Engineer: The target is a DUF1330 domain-containing protein from Flavobacteriaceae: MSQSYIEVTPEKFKEFIDFEIEGPFQMLNLLKFKEKVNETGTSGAEAYLEYMKAATPFFQDSKAKIIFNGKPMFNIIGPENHLEWDKVLIVEYASKQDFLGMITKEGYPGHLRTRALEDSRLILCTS

The starting nanobody, numbered sequentially, is: QGQLVESGGGLVQPGGSLRLSCADAGSISSRDLTAWYRQAPGKERELVARITSSGETYYADFVKGRFTISRDNAKSTLYLQMNSLKPEDTAMYYCARWVARGGYLERYWGQGTRVTVSA

Backbone model:
């Protein structure tokens, strides 16, 4: 793996802030879990579950909706004998301000997400 | 990283107005998201208003219509215009900014400026 993408960069955060969107949007999460998390001794999958449990109140307060949560099983089109992603998660937010309110709230457990992941994509989508 | 310095607090009568300022000496790239918070004695610090570098704003329900958050990107200054002040607005007011570092948003506080609203 030549490069992994887990955390937003200052440049990408600015791009998101400047991106004008007024209505609902979806965040597509493509997630690859670490085999083992050094800080906890647990698997990345277990660590991500801990993140989701800790983040649930914040999702509820922001009125975020998990509209898809699935486990990739195999690639119909893609690399042979290699699943790139362990989980696909799509979360819908009512507005940019709701998303910003969630991630800026005291105690939002972003660090738990980071330590669980070997690689990821977070893709802003609209329908 | 930079230093956030608030000013403009003071003693004012109910119905009065104050304009708070926050000078942000930090890097220009770290000013994408800024806010005013307040903390009354014995209470938790609470969001008053938030503004993006593109000017998009959010206000807590309790201050909507009375306060206006604004910023001057060229001067790296954040403002809070507070009108129709009430005794319950008495608090220490803080500016804040978030910086994307290492995949999470770090929040930085100023030292605060005191607003007292009393008859």
């Amino acid at each position: 793996m030549s490069q992994s993408y887990i955390e937003v960069t200052p440049e990408k955060f600015k791009e998101f802030i400047d991106f004008e969107i007024e209505g609902p949007f979806q965040m597509l999460n493509l997630l690859k879990f670490k085999e083992k998390v050094n800080e906890t001794g647990t698997s990345g999958a277990e660590a991500y579950l801990e993140y989701m449990k800790a983040a649930t109140p914040f999702f509820q307060d922001s009125k975020a909706k998990i509209i898809f949560n699935g486990k990739p099983m195999f690639n119909i089109i893609g690399p042979e004998n290699h699943l790139e992603w362990d989980k696909v998660l799509i979360v819908e937010y009512a507005s940019k301000q709701d998303f910003l309110g969630m991630i800026t709230k005291e105690g939002y457990p972003g660090h738990l997400r980071t330590r669980a992941l070997e690689d990821s994509r977070l893709i802003l989508c609209t329908s | 990283q930079g230093q956030l310095v608030e000013s403009g607090g003071g003693l004012v009568q109910p119905g009065g107005s104050l304009r708070l300022s926050c000078a942000d000496a930090g890097s220009i790239s770290s000013r994408d998201l800024t806010a005013w918070y307040r903390q009354a004695p014995g209470k938790e610090r609470e969001l008053v208003a938030r503004i993006t570098s593109s000017g998009e704003t959010y206000y807590a329900d309790f201050v909507k219509g009375r306060f206006t958050i604004s910023r001057d990107n060229a001067k790296s200054t954040l403002y809070l215009q507070m009108n129709s002040l009430k005794p319950e607005d008495t608090a220490m007011y803080y500016c804040a900014r978030w910086v994307a570092r290492g995949g999470y948003l770090e929040r930085y506080w100023g030292q605060g400026t005191r607003v007292t609203v009393s008859a």

Analyst: All structures and binding outcomes here are computed, with nothing measured experimentally.

Engineer: Binder Leu33, in CDR1, rests against target Phe13 and Leu100. What does p.Leu33Ser do?

Analyst: Predicted binding is much weaker, and no reliable pose emerges. Serine is probably too small and polar to cover that hydrophobic patch. The starting design remains the parent.

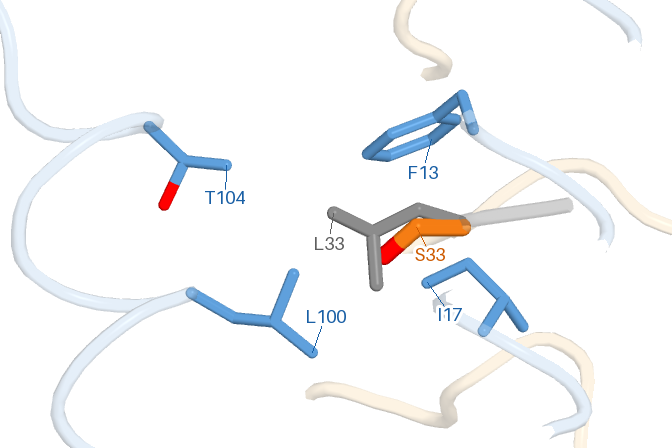
Binder p.Leu33Ser (old side chain gray, new orange) on the parent's pose, with target Phe13, Ile17, Leu100 and Thr104 in blue. The close-ups each come from a single predicted structure, whose polar contacts are dashed; the text counts only contacts that most of the models share.

Engineer: In CDR2, Ser53 grazes target Lys14, Ile17 and Asp18, while in CDR3 the Gly103 backbone hydrogen-bonds to target Glu7. What about p.Ser53Met with p.Gly103His?

Analyst: The pair is predicted to be damaging, and the binder's placement is uncertain. Either larger side chain might crowd the interface.

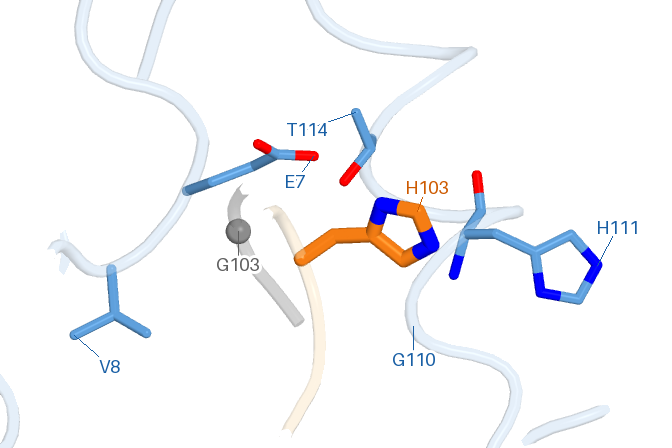
Binder p.Gly103His with target Glu7, Val8, Gly110, His111 and Thr114.

Engineer: Binder Arg50 hydrogen-bonds to target Gln97, which Thr57 brushes, and Arg107 forms a salt bridge with target Glu106. How do p.Arg50Ser, p.Thr57Leu and p.Arg107Tyr fare together?

Analyst: They leave predicted binding far weaker, without a dependable pose. Losing the arginines' polar interactions is a plausible cause, though no substitution is isolated.

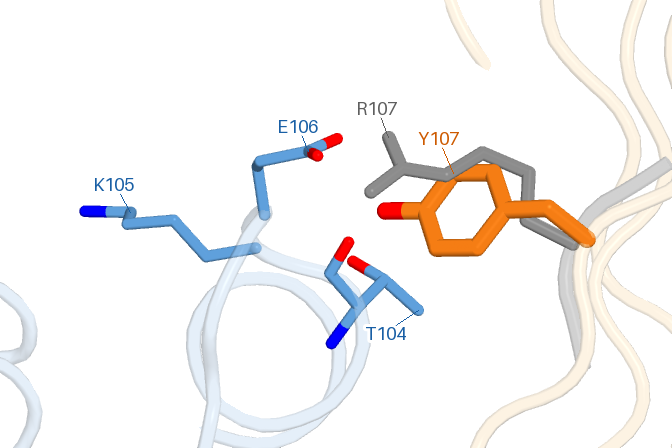
Binder p.Arg107Tyr on the parent's pose, with target Thr104, Lys105 and Glu106.

Engineer: Binder Glu56 forms a salt bridge with target Lys96 and a hydrogen bond with Gln97. In CDR3, Trp98 meets target Thr104 and Ala100 meets target Phe13. What of p.Glu56Asp, p.Trp98Phe and p.Ala100Val?

Analyst: Predicted binding is stronger, and this variant becomes the parent. Asp56 hydrogen-bonds through its backbone to target Gln97, Phe98 keeps the Thr104 contact, and Val100 reaches target Val8 and Pro10 as well as Phe13. Binder Arg107 also settles against target Glu106. Broader hydrophobic coverage may help, but the credit belongs to the set.

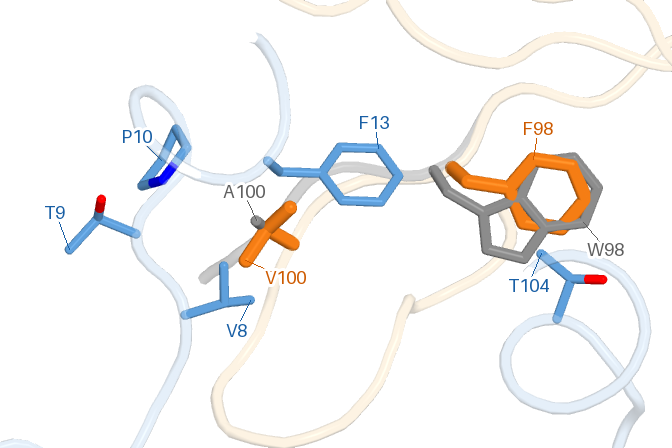
Binder p.Ala100Val and p.Trp98Phe with target Val8, Thr9, Pro10, Phe13 and Thr104.

Engineer: Ser54, in CDR2, only skims target Ile17 and Asp18. What happens with p.Ser54Thr?

Analyst: It is predicted to be advantageous and is carried forward. Thr54 lies against target Asp18, so the added methyl probably fills a small gap while preserving the hydroxyl.

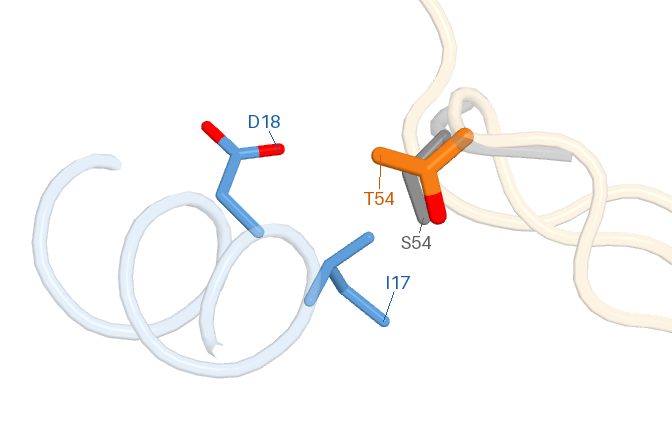
Binder p.Ser54Thr with target Ile17 and Asp18.

Engineer: Binder Asp56 has that backbone hydrogen bond to target Gln97. And p.Asp56His?

Analyst: Predicted binding is much weaker. His56 bonds to target Glu20 instead. Binder Arg31 gains target Pro10 and Glu11, and binder Tyr104 gains His111, but binder Asp32 leaves Phe13 and Lys14. This suggests a shifted pose whose new contacts fail to compensate for the old ones.

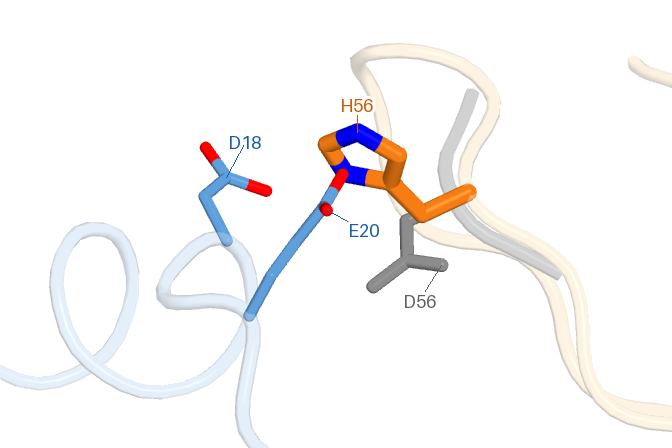
Binder p.Asp56His with target Asp18 and Glu20, the parent overlaid on the variant's pose.

Engineer: In this parent, Leu33 contacts target Leu100. How does p.Leu33Trp do?

Analyst: It is predicted to be severely damaging, with no trustworthy pose. Hydrophobicity alone seems insufficient, and the large indole ring probably does not fit.

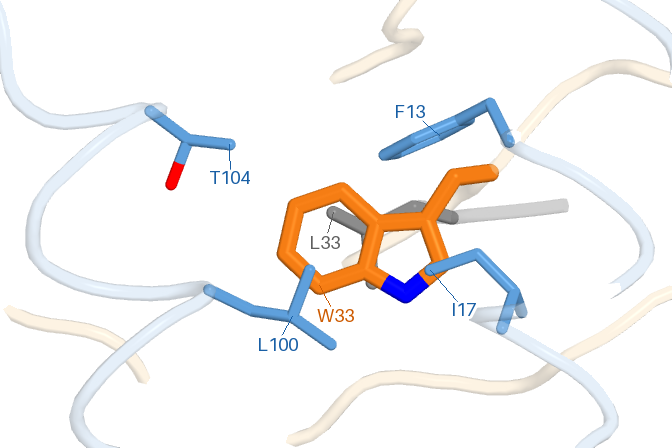
Binder p.Leu33Trp with target Phe13, Ile17, Leu100 and Thr104.

Engineer: Thr52, in CDR2, sits against target Ile17, and Gly102, in CDR3, hardly reaches target Glu7 and Thr114. What about p.Thr52Leu with p.Gly102Arg?

Analyst: Together they make predicted binding weaker. Leu52 adds target Leu100, Arg102 merely grazes Glu7, and binder Val100 picks up target Thr9. However, binder Thr54 loses Asp18, and Asp56 loses its bond to Gln97. Leucine may push its CDR2 neighbours away.

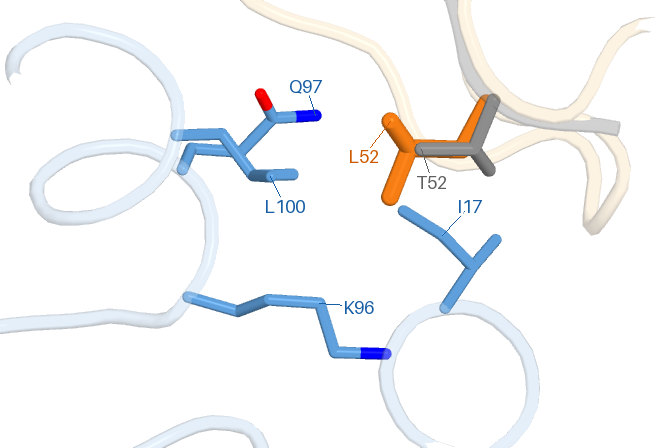
Binder p.Thr52Leu with target Ile17, Lys96, Gln97 and Leu100.

Engineer: Binder Arg107 hydrogen-bonds to the backbone of target Thr104 and lies along Glu106. What does p.Arg107Asn give?

Analyst: Predicted binding is weaker. Asn107 holds no lasting contact, probably because it is too short and lacks a positive charge to complement the glutamate.

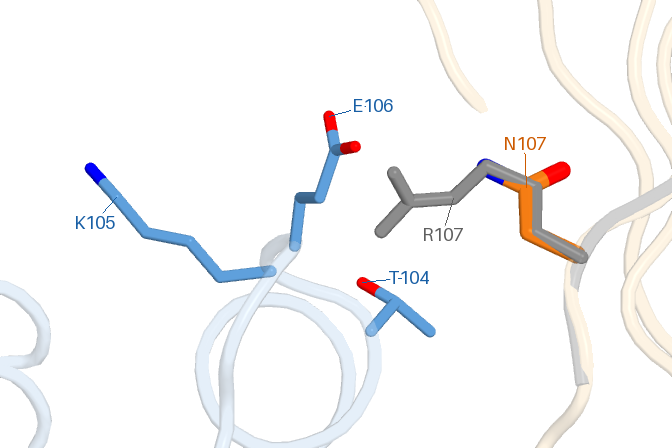
Binder p.Arg107Asn with target Thr104, Lys105 and Glu106.

Engineer: Binder Asp32 touches target Phe13 and Lys14, Leu33 touches target Leu100, and Thr52 touches target Ile17. How about p.Asp32Asn, p.Leu33Lys and p.Thr52Phe?

Analyst: The combination is predicted to be highly damaging, leaving the pose unresolved. A charge in the hydrophobic patch or a bulky ring in CDR2 could be responsible, but the effects cannot be separated.

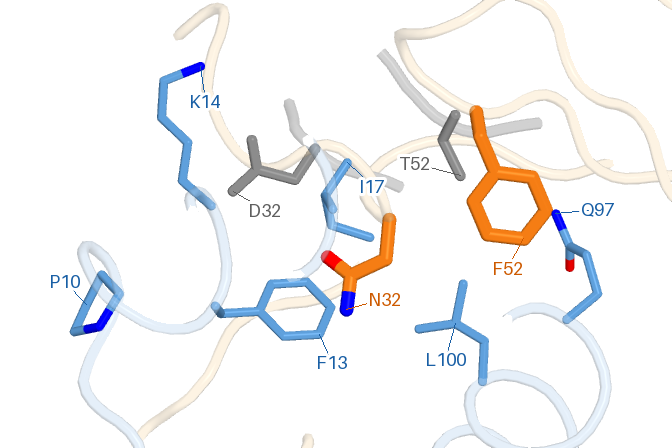
Binder p.Thr52Phe and p.Asp32Asn on the parent's pose, with target Phe13, Lys14, Ile17 and Leu100.

Engineer: With binder Leu33 still against target Leu100, what does p.Leu33Asp do?

Analyst: Predicted binding is far weaker, and the binder finds no convincing placement. Burying a carboxylate among nonpolar side chains probably strips away its water with little in return.

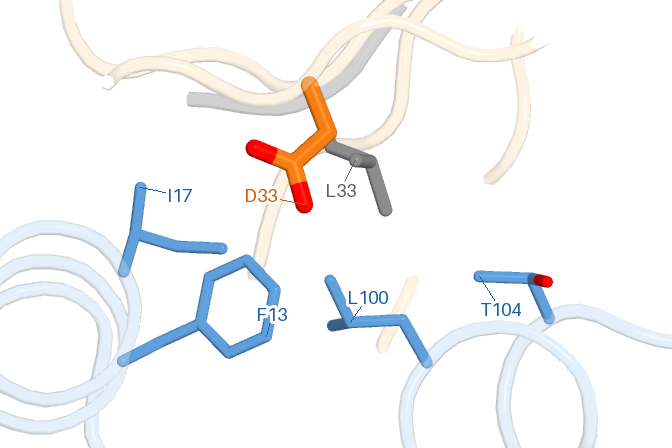
Binder p.Leu33Asp on the parent's pose, with target Phe13, Ile17, Leu100 and Thr104.

Engineer: Tyr58, in CDR2, leans on target Gln97, and binder Gly102 skims target Glu7 and Thr114. What of p.Tyr58Ala with p.Gly102Arg?

Analyst: The pair is predicted to be tolerated, with essentially no change, so the parent stays. Ala58 still meets Gln97, Arg102 brushes Glu7, and binder Val100 adds target Thr9. The aromatic ring appears dispensable, unless opposing effects cancel.

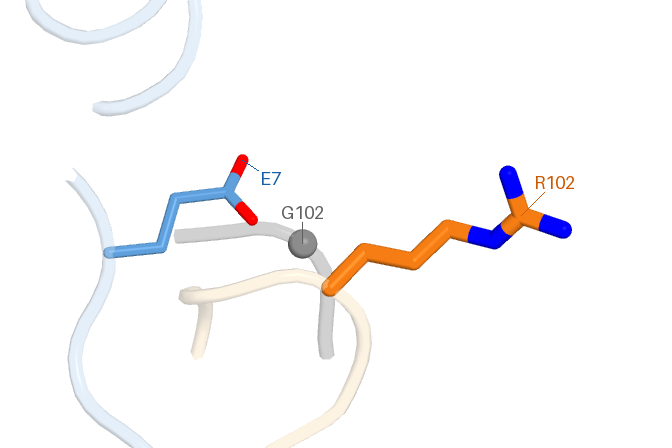
Binder p.Gly102Arg with target Glu7.

Engineer: Binder Gly102 has those same faint contacts, and its CDR3 neighbour Tyr104 has no persistent one. How do p.Gly102Arg and p.Tyr104Leu fare?

Analyst: Predicted binding is stronger, and both enter the parent. Leu104 nestles against target Gly110 and His111, Arg102 only grazes Glu7, and binder Val100 again gains target Thr9. Leucine plausibly fits where tyrosine cannot settle, though neither substitution appears alone.

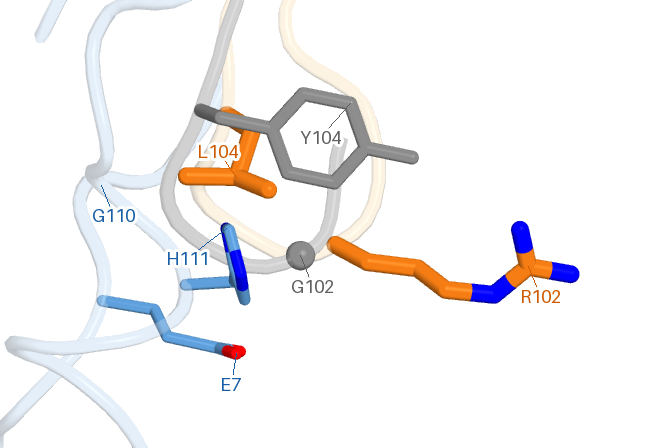
Binder p.Tyr104Leu and p.Gly102Arg with target Glu7, Gly110 and His111.

Engineer: Binder Leu33 now contacts target Phe13 and Leu100, while Thr57 brushes target Gln97 and Tyr58 rests on it. What about p.Leu33Ile, p.Thr57Ala and p.Tyr58Val?

Analyst: This variant is predicted to be damaging. All three positions keep their contacts and Ile33 adds target Ile17, but binder Val100 loses target Thr9. Isoleucine branches closer to the backbone and might alter the fit, although this variant cannot establish that.

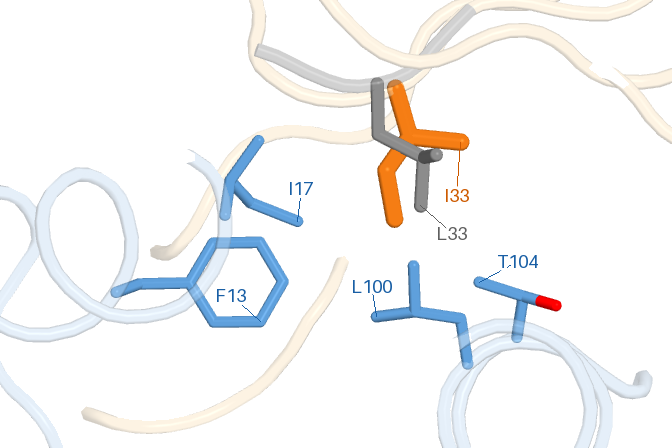
Binder p.Leu33Ile with target Phe13, Ile17, Leu100 and Thr104.

Engineer: Binder Thr52 meets target Ile17, and Tyr58 meets target Gln97. What happens with p.Thr52Leu and p.Tyr58Val?

Analyst: Predicted binding is weaker. Val58 retains Gln97, and Leu52 spans target Ile17, Gln97 and Leu100, yet binder Thr54 and Asp56 lose their hold on Asp18 and Gln97. Both Leu52 variants disturb these neighbours, which suggests crowding.

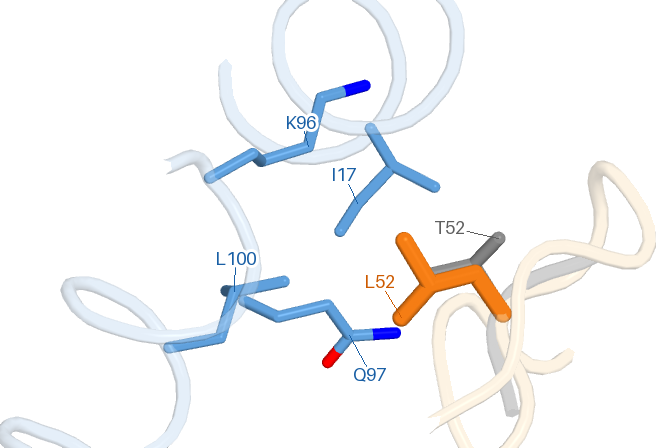
Binder p.Thr52Leu with target Ile17, Lys96, Gln97 and Leu100.

Engineer: Binder Ser53 skims target Ile17 and Asp18, Thr54 contacts Asp18, and Arg107 engages target Thr104 and Glu106. How about p.Ser53Leu, p.Thr54His and p.Arg107His?

Analyst: They are predicted to be very damaging, and no clear pose results. Added bulk in CDR2 and the loss of arginine's reach may both contribute.

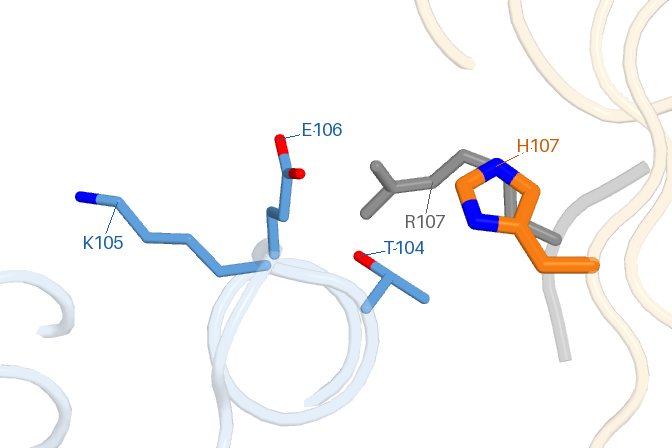
Binder p.Arg107His on the parent's pose, with target Thr104, Lys105 and Glu106.

Engineer: Binder Tyr58 rests on target Gln97. What does p.Tyr58Val do alone?

Analyst: Predicted binding is about the same, and the parent is kept. Val58 maintains the contact, though binder Arg107 slips off target Glu106. The ring again seems unnecessary, which points to p.Thr52Leu as the liability in their earlier pairing.

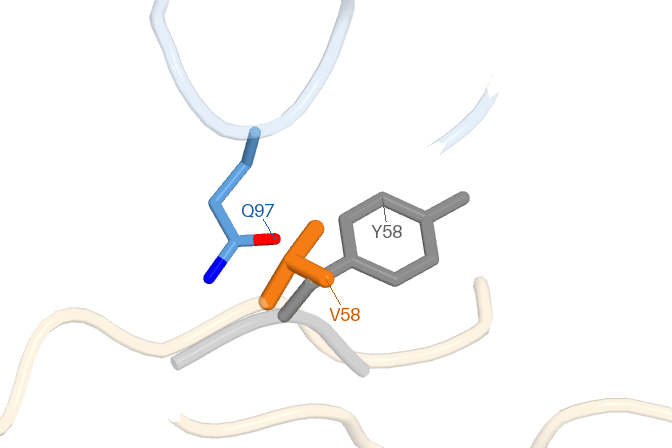
Binder p.Tyr58Val with target Gln97.

Engineer: Binder Leu33 sits against target Phe13 and Leu100, and Tyr58 against target Gln97. What of p.Leu33Ile with p.Tyr58Val?

Analyst: Here predicted binding is much weaker. Ile33 adds target Ile17, Val58 keeps Gln97, and binder Val100 loses target Thr9. Since p.Tyr58Val alone is tolerated, isoleucine is implicated, probably through its shape. The contacts do not explain why the variant that also carries p.Thr57Ala suffers less.

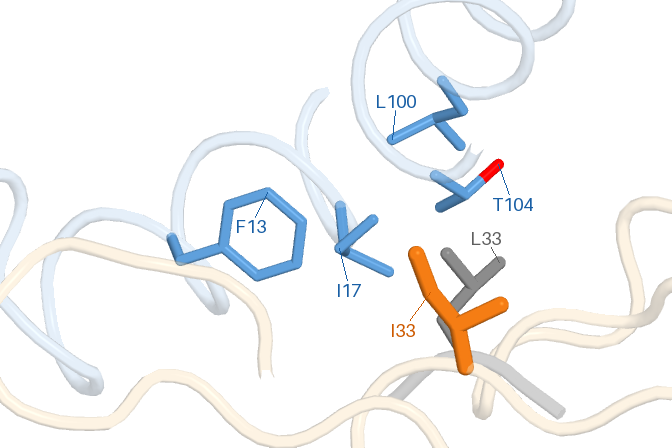
Binder p.Leu33Ile with target Phe13, Ile17, Leu100 and Thr104.

Engineer: Which design is best overall?

Analyst: It combines p.Ser54Thr, p.Glu56Asp, p.Trp98Phe, p.Ala100Val, p.Gly102Arg and p.Tyr104Leu. Its predicted binding is far stronger than the starting design's, and its interface is modelled with confidence. The sequence is: QGQLVESGGGLVQPGGSLRLSCADAGSISSRDLTAWYRQAPGKERELVARITSTGDTYYADFVKGRFTISRDNAKSTLYLQMNSLKPEDTAMYYCARFVVRRGLLERYWGQGTRVTVSA

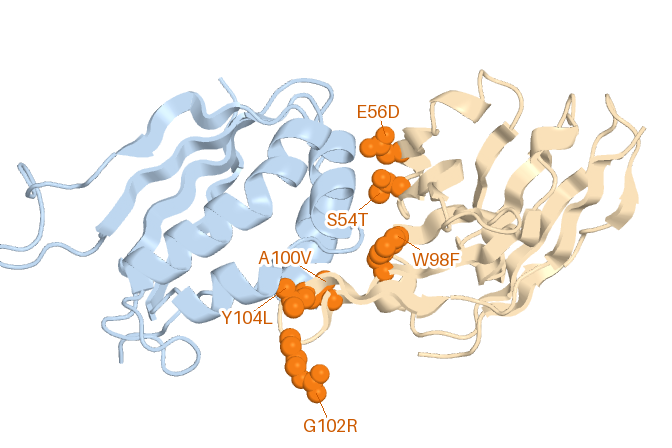
The whole final complex, with the target pale blue, the binder pale orange and side chains that differ from the start as orange spheres.

Engineer: What does this target want from a binder?

Analyst: The predictions favor closely fitted nonpolar side chains around target Phe13 and Leu100. Binder Leu33 is the clearest case, since smaller, larger, charged and even isomeric replacements all fare worse. In CDR3, the favored design places Val100 over target Val8, Thr9, Pro10 and Phe13, Phe98 on Thr104, Leu104 on Gly110 and His111, and Leu105 on Phe13 and Ile103, although their individual contributions are unresolved.

Around these, the predictions favor compact threonines at binder positions 52 and 54, Arg50 and the Asp56 backbone bonding to target Gln97, and a long, positive Arg107 reaching target Thr104 and Glu106. Binder position 58 accepts smaller side chains. They argue against bulk at position 52, histidine at 56 and shortening at 107. An added contact is no guarantee of stronger predicted binding, especially when neighbouring residues lose theirs.